# Fitting a nanobody to a Mut7-C RNase domain

The site on this Mut7-C RNase domain-containing protein posed a problem of mixed chemistry. Aromatic and aliphatic side chains lay among charged and polar groups, spread over helices, strands and loops. A nanobody had to complement this surface while paying for the water it displaced. All structures and binding effects described here were model predictions, and experiments might show otherwise.

Target sequence: MGNQAKFIADGMLGKIARWLRLMGYDVEYSKDISDNHLIDRARSSNRVLLTKDFELYRRARLKGVQAVYLRGSCLEEDLAQLARLNYITLKVDLKRTRCPLCNGSLREIGRFEAAKYVSPEIVEVHERFWICSKCGKVYWIGKHWISIQERLHEARKLLSSSNSR

Starting nanobody: QVQLVETGGGLVQAGGSLRLSCAASGNVSNINLMGWYRQAPGKQRELVAAITTLGSTNYADSVQGRFTISRDNAKNAVYLQMNSLTPEDTAVYFCNAFKGSGSFLGDTYDYWGQGTQVTVSS

Structure prediction before any mutation:
């Protein structure tokens, strides 16, 4: 059994769910999931419920569900909060990354296989590709990767500077 | 832009079958996921079935074993074979196509058809 927390995120947390998946965490997420279903699912699947809704957080706790009330004003603060609580480590290892879109596993593929799914100009410029085994979405490292690393760096800075416990 | 057109809906008796079809047109490159959703009166839209370009499928529990999704990548078309229909399957069925930019956290684009009515009488 893994030693890594699993999560379920309320419908407002689509962005943080995708970031956590990128960082290798198993995160359930649905935009249209009801509060009662969230709590029931978190309990039955032994997942930590993530929410910015204080009433949902309180109700989850009353039913014995482990929950985190995210208080950050931005993504970096929310990620730093989760790291401070020891739920996550602020790093990306592409060997462990889960599909940000559907939570499925990724595998690395070569240019010839990638060419079946993406346009020739992308295949000509990039050497490494990943495909989700569940949904078939193909990924590659482009200029957005720099922005991702900068935001993770900012989250690490927030963790270090406010780390009093 | 991607346009999706559904066909194959209609009225059928319980226990019967229908086959839905959806064809995509326009900028159809890089559509990695296609599928069907349904919405019954007074209910939220729910996933019925989805299929990747790799042929991997995902079904709602309520239709598992009765419905089969398939895809023709050359025609950019997706099909839903619906068997053993019950009145609970009555809904408007929507075709969905999903494209991404390829960046791990980049933009995604959702395209929807106009819907086709399926009515199952008892």

Residues are numbered sequentially along each chain, without an antibody numbering scheme. Each candidate was made from, and compared with, the best design so far, called the working design.

## 1. N32M

N32M in CDR1 was predicted to improve binding greatly, and it was kept. Asparagine had rested against target K137, whereas methionine also reached L101. A longer, nonpolar side chain plausibly suited both the leucine and the hydrocarbon stem of the lysine. In CDR2, binder T53 gained target G136 and binder T52 lost target C135.

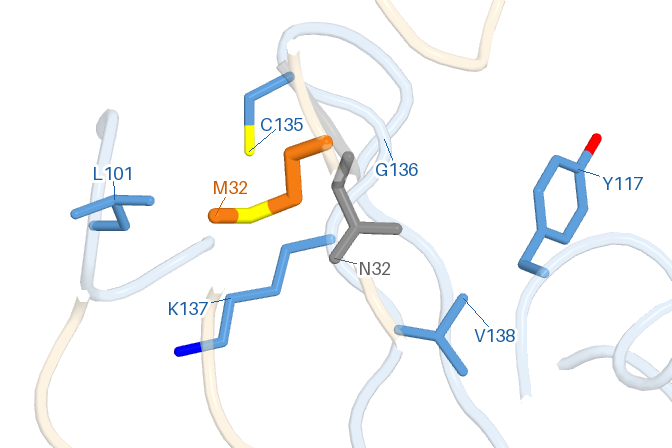
N32M near target L101 and K137, with the old side chain gray, the new one orange and target residues blue. Each close-up shows one of several predicted models, with close polar atoms joined by dashes; the discussion ignores those that don't recur across predictions.

## 2. S29L

Given S29L in CDR1, the binder was predicted to bind far worse. Serine had touched target V118 and hydrogen-bonded to S119, including its backbone. The variant had no reliable docked structure, but leucine's bulk and lack of a hydroxyl were plausible causes.

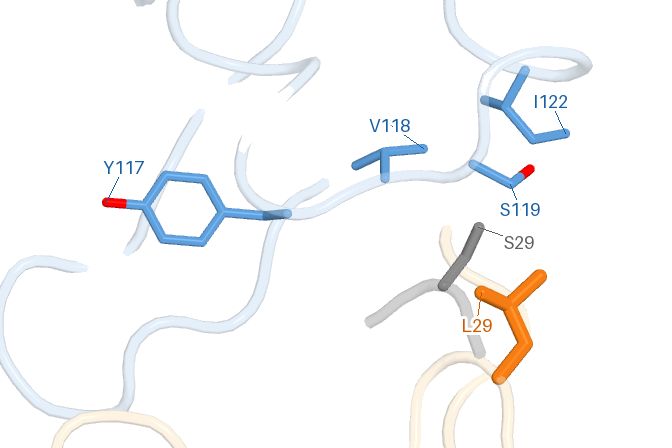
S29L near target V118 and S119.

## 3. N30W

With N30W in CDR1, predicted binding deteriorated sharply. Asparagine had packed against target V138 and hydrogen-bonded to its backbone, while its own main chain paired with that of target Y117. The variant could not be placed with confidence. A large indole probably could not reproduce this close polar fit.

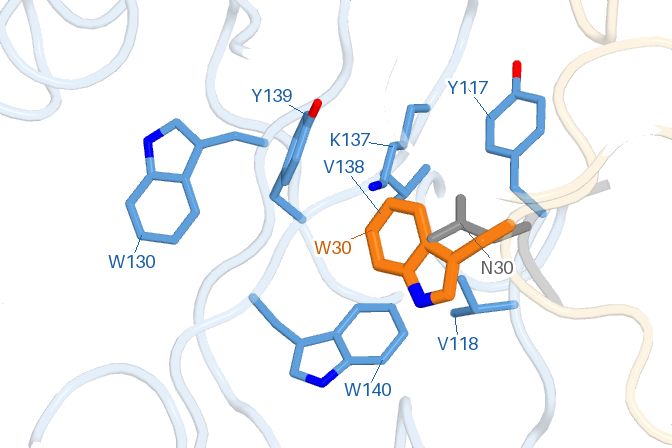
N30W laid onto the earlier design's pose, near target Y117 and V138.

## 4. S103E and F104A

When S103E and F104A were made together in CDR3, computed recognition fell steeply. Serine had touched target H144, and phenylalanine had nestled among target L22, L94, T97, W130, Y139 and W145. No dependable binding geometry emerged. Emptying that largely hydrophobic pocket was a likely cost, although the new charge might also have contributed.

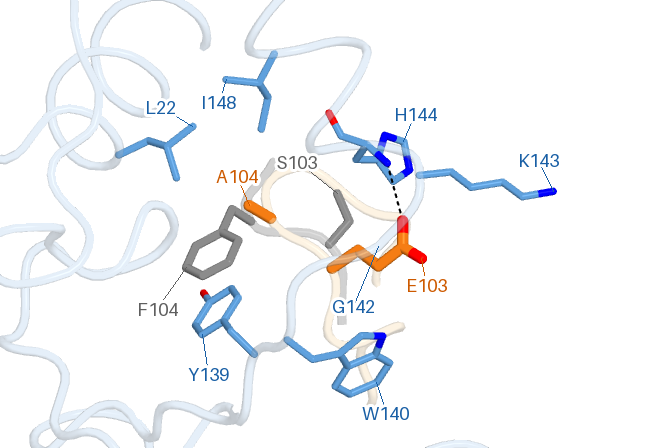
S103E and F104A near target L22, Y139 and H144.

## 5. T108N

The T108N variant, altered in CDR3, seemed in the model to bind more strongly, and it became the working design. Asparagine retained threonine's contact with target L101 and added a hydrogen bond to K137, while the backbone of binder S101 lost its bond to that lysine. The amide may have been the better-placed acceptor.

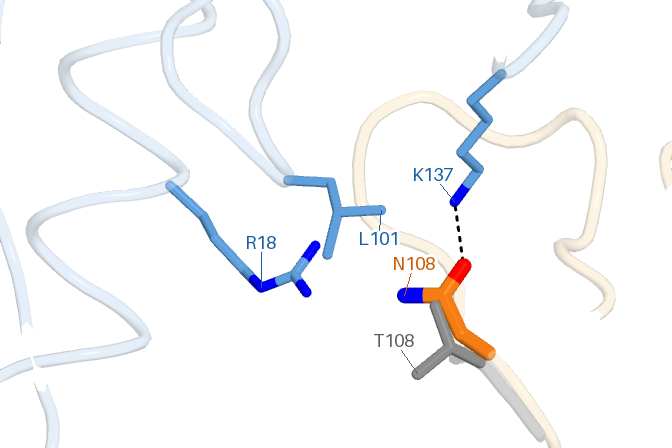
T108N near target L101 and K137.

## 6. T53N and F104N

T53N in CDR2, combined with F104N, was predicted to impair binding severely. Threonine had lain against target Y117 and G136, and phenylalanine had filled the hydrophobic pocket. The variant's placement was uncertain. A small polar amide seemed a poor substitute for a buried ring, but the pairing left individual effects unresolved.

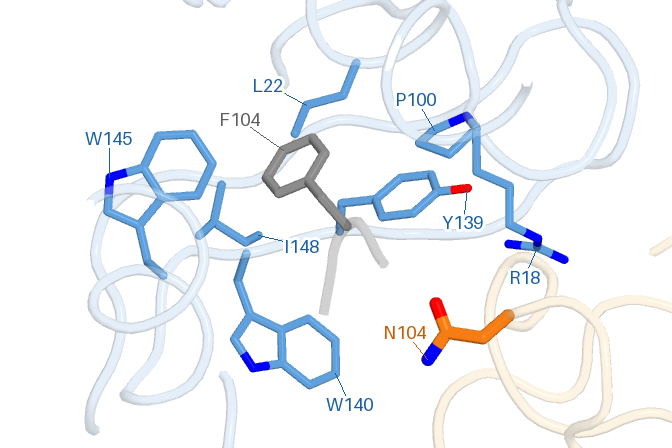
F104N laid onto the earlier design's pose, near target L22, Y139 and W145.

## 7. M32F

Given M32F, the binder was expected to bind better, and the mutation was carried forward. Phenylalanine met the same target residues as methionine, L101 and K137, perhaps covering them better with its flat, rigid ring. Binder S29 gained packing against target S119 and binder T52 regained target C135, while binder N108 lost target L101.

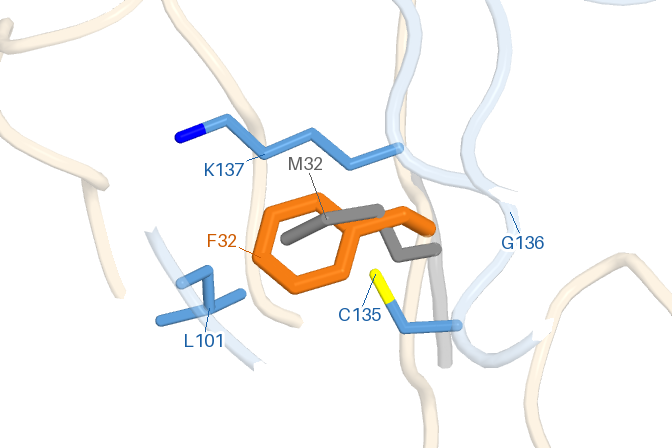
M32F near target L101 and K137.

## 8. F104Y

With F104Y, modelled binding declined. Tyrosine preserved phenylalanine's contacts with target L22, T97, P100, L106 and Y139, but lost L94, W130 and W145. The added hydroxyl, costly to bury without a partner, may have kept the ring from seating fully.

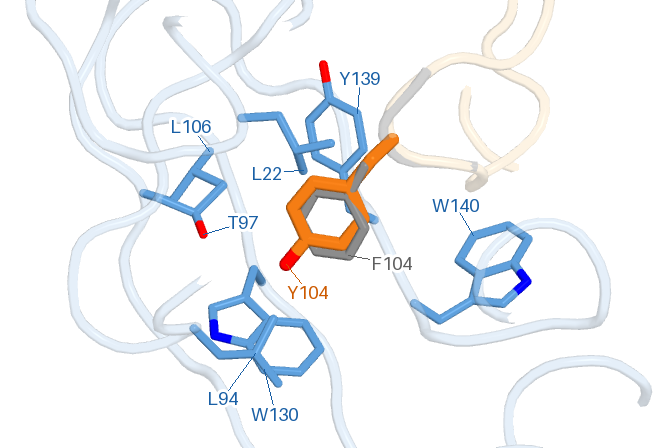
F104Y near target L22, L94, W130 and Y139.

## 9. G102A

Once G102A was made in CDR3, predicted recognition deteriorated greatly. Glycine had formed a main-chain hydrogen bond with the backbone of target W140, a residue that alanine only grazed. The bond probably depended on a close approach or a backbone conformation that even a methyl group disfavored.

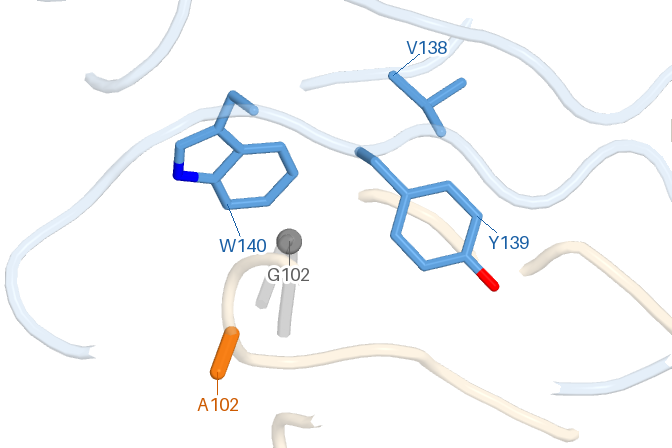
G102A near target Y139 and W140.

## 10. T53I and F98R

The variant with T53I and, in CDR3, F98R appeared to bind more strongly in the model, and both mutations were retained. Isoleucine kept threonine's contacts with target Y117 and G136, possibly offering them a better nonpolar surface. Neither residue at position 98 touched the target consistently, and binder N30 gained target V118. Neither mutation could be credited alone.

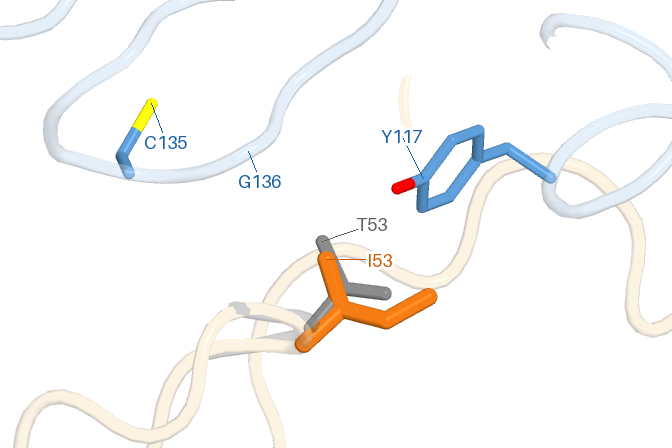
T53I near target Y117 and G136.

## 11. T52Y

T52Y in CDR2 made little difference to predicted binding, so threonine stayed. Both side chains lay against target C135, and the larger ring found no further partner, suggesting a tolerant edge of the interface.

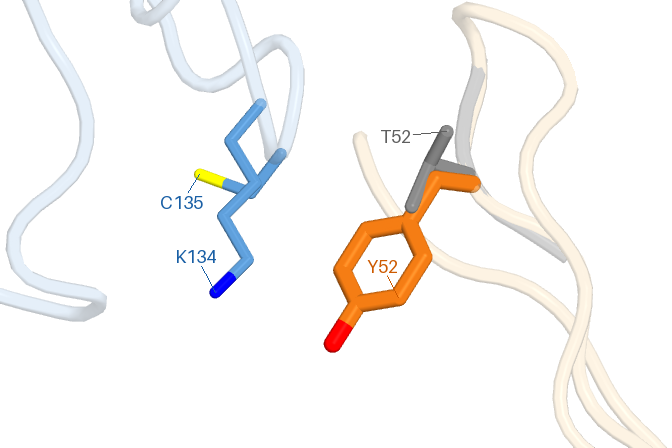
T52Y near target K134 and C135.

## 12. S29T

Given S29T, the binder was predicted to bind about as well, and serine remained. Threonine preserved the contact with target V118 and the hydrogen bond to the S119 backbone, though it no longer packed against S119, and binder N30 lost target V118. Set beside S29L, this suggested a preference for a small hydroxyl-bearing residue.

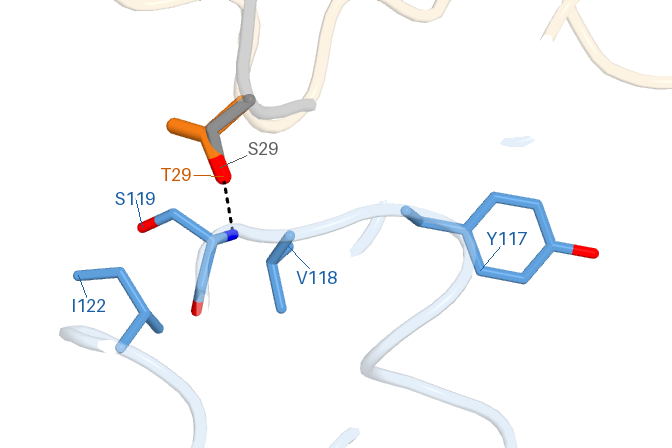
S29T near target V118 and S119.

## 13. L54G

With L54G in CDR2, computed binding dropped substantially. Leucine had covered target S133 and G136, whereas glycine made no lasting contact. Binder F104 gained target P100, and binder N30 lost target V118. Lost surface coverage, perhaps with a looser loop, was the likely cost.

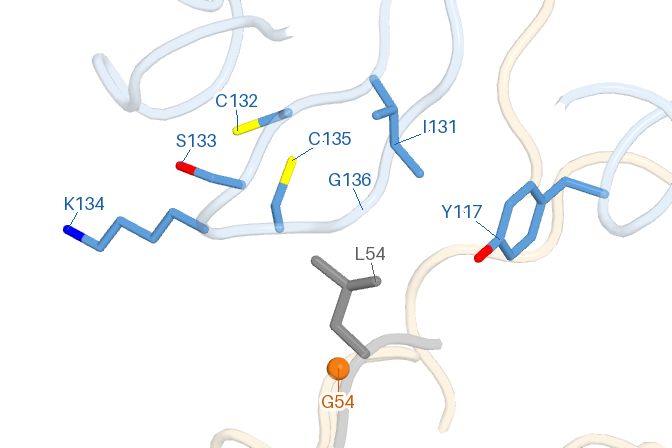
L54G near target S133 and G136.

## 14. S103G

When S103G was made, predicted recognition continued essentially unaltered, and the mutation was not adopted. In the working design, serine only brushed target K137, Y139 and H144, and glycine likewise brushed Y139 and W140. The side chain apparently contributed little.

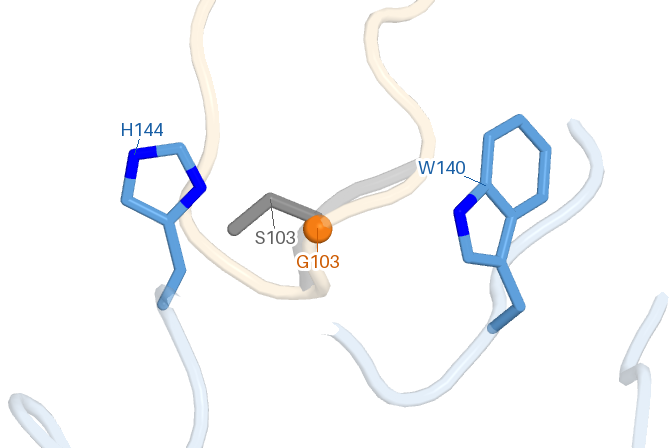
S103G near target W140 and H144.

## 15. F104S

The F104S variant was modelled as binding far less strongly. Phenylalanine's extensive packing gave way to faint contacts with target L22, Y139, W145 and I148. This single mutation supported the inference that the pocket needed a large nonpolar occupant, which the earlier alanine and asparagine variants had also lacked.

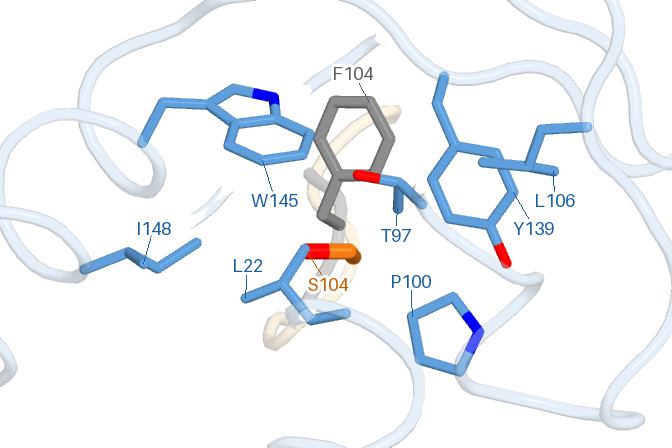
F104S near target L22, Y139, W145 and I148.

## 16. L54Y and G100L

L54Y, together with G100L in CDR3, was expected to weaken binding greatly. Leucine had rested on target S133 and G136, while glycine had only skimmed target K137. No credible complex was obtained. Tyrosine might have crowded the target, or replacing glycine might have distorted CDR3, but the effects could not be separated.

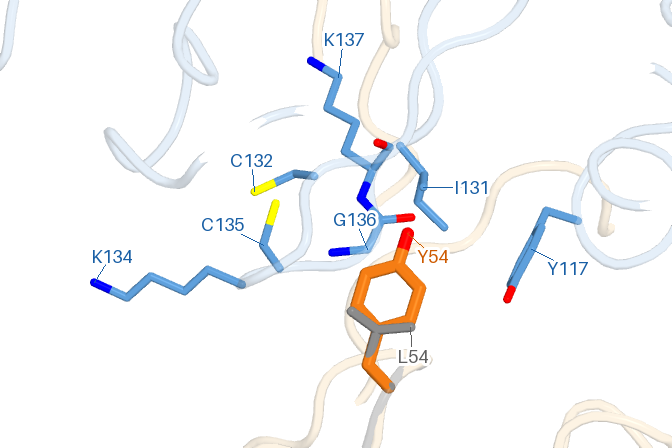
L54Y laid onto the earlier design's pose, near target C135 and G136.

## 17. N30V

Given N30V, the binder was expected to bind worse. Valine kept target V118 and reached W140, but lost asparagine's packing against V138 and its hydrogen bonds to the Y117 and V138 backbones. Binder S29 also lost target V118. As with tryptophan, hydrophobic surface apparently could not replace the polar fit.

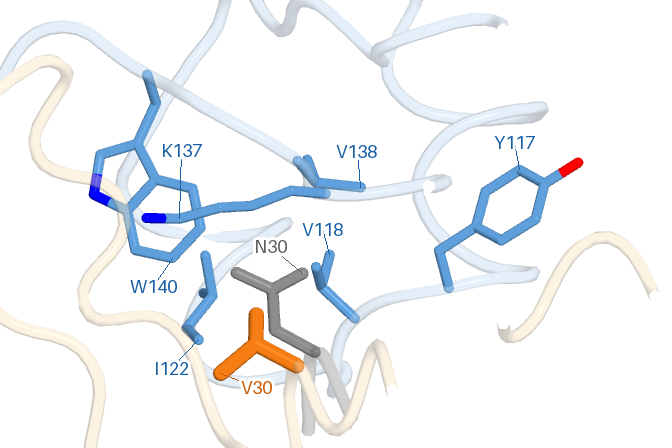
N30V near target Y117, V118, V138 and W140.

## What the predictions favored

Candidate 10 was the best design overall. It carried N32F, T53I, F98R and T108N, had a confidently modelled interface, and was predicted to bind far better than the starting nanobody.

Final nanobody: QVQLVETGGGLVQAGGSLRLSCAASGNVSNIFLMGWYRQAPGKQRELVAAITILGSTNYADSVQGRFTISRDNAKNAVYLQMNSLTPEDTAVYFCNARKGSGSFLGDNYDYWGQGTQVTVSS

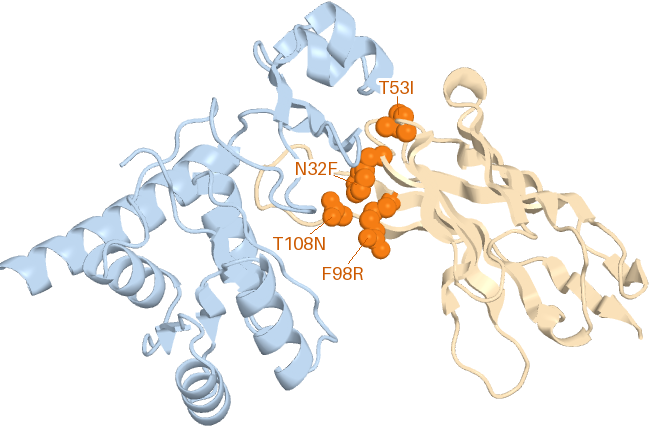
The whole final complex, with the target pale blue, the binder pale orange and side chains that differ from the start as orange spheres.

The predictions favored phenylalanine at binder position 104, in the pocket lined by target L22, L94, W130, Y139 and W145. Beside it, binder L105 packed against target R18, W19, L22, P100 and I148, although it was never varied. Nonpolar side chains also suited binder position 32, where phenylalanine covered target L101 and K137, and position 54, where leucine covered target S133 and G136. Binder I53 lay against target Y117, but was tested only in combination with R98.

Hydrogen bonds completed the fit. The models preferred serine or threonine at binder position 29 for target S119, asparagine at 30 for the target Y117 and V138 backbones, glycine at 102 for the target W140 backbone, and asparagine at 108 for target K137. Binder positions 52 and 103 tolerated the single changes tried.

The changes to avoid, by these predictions, were hydrophobic replacements at binder positions 29 and 30, a side chain at 102, removal of the side chain at 54, and a smaller or more polar residue at 104.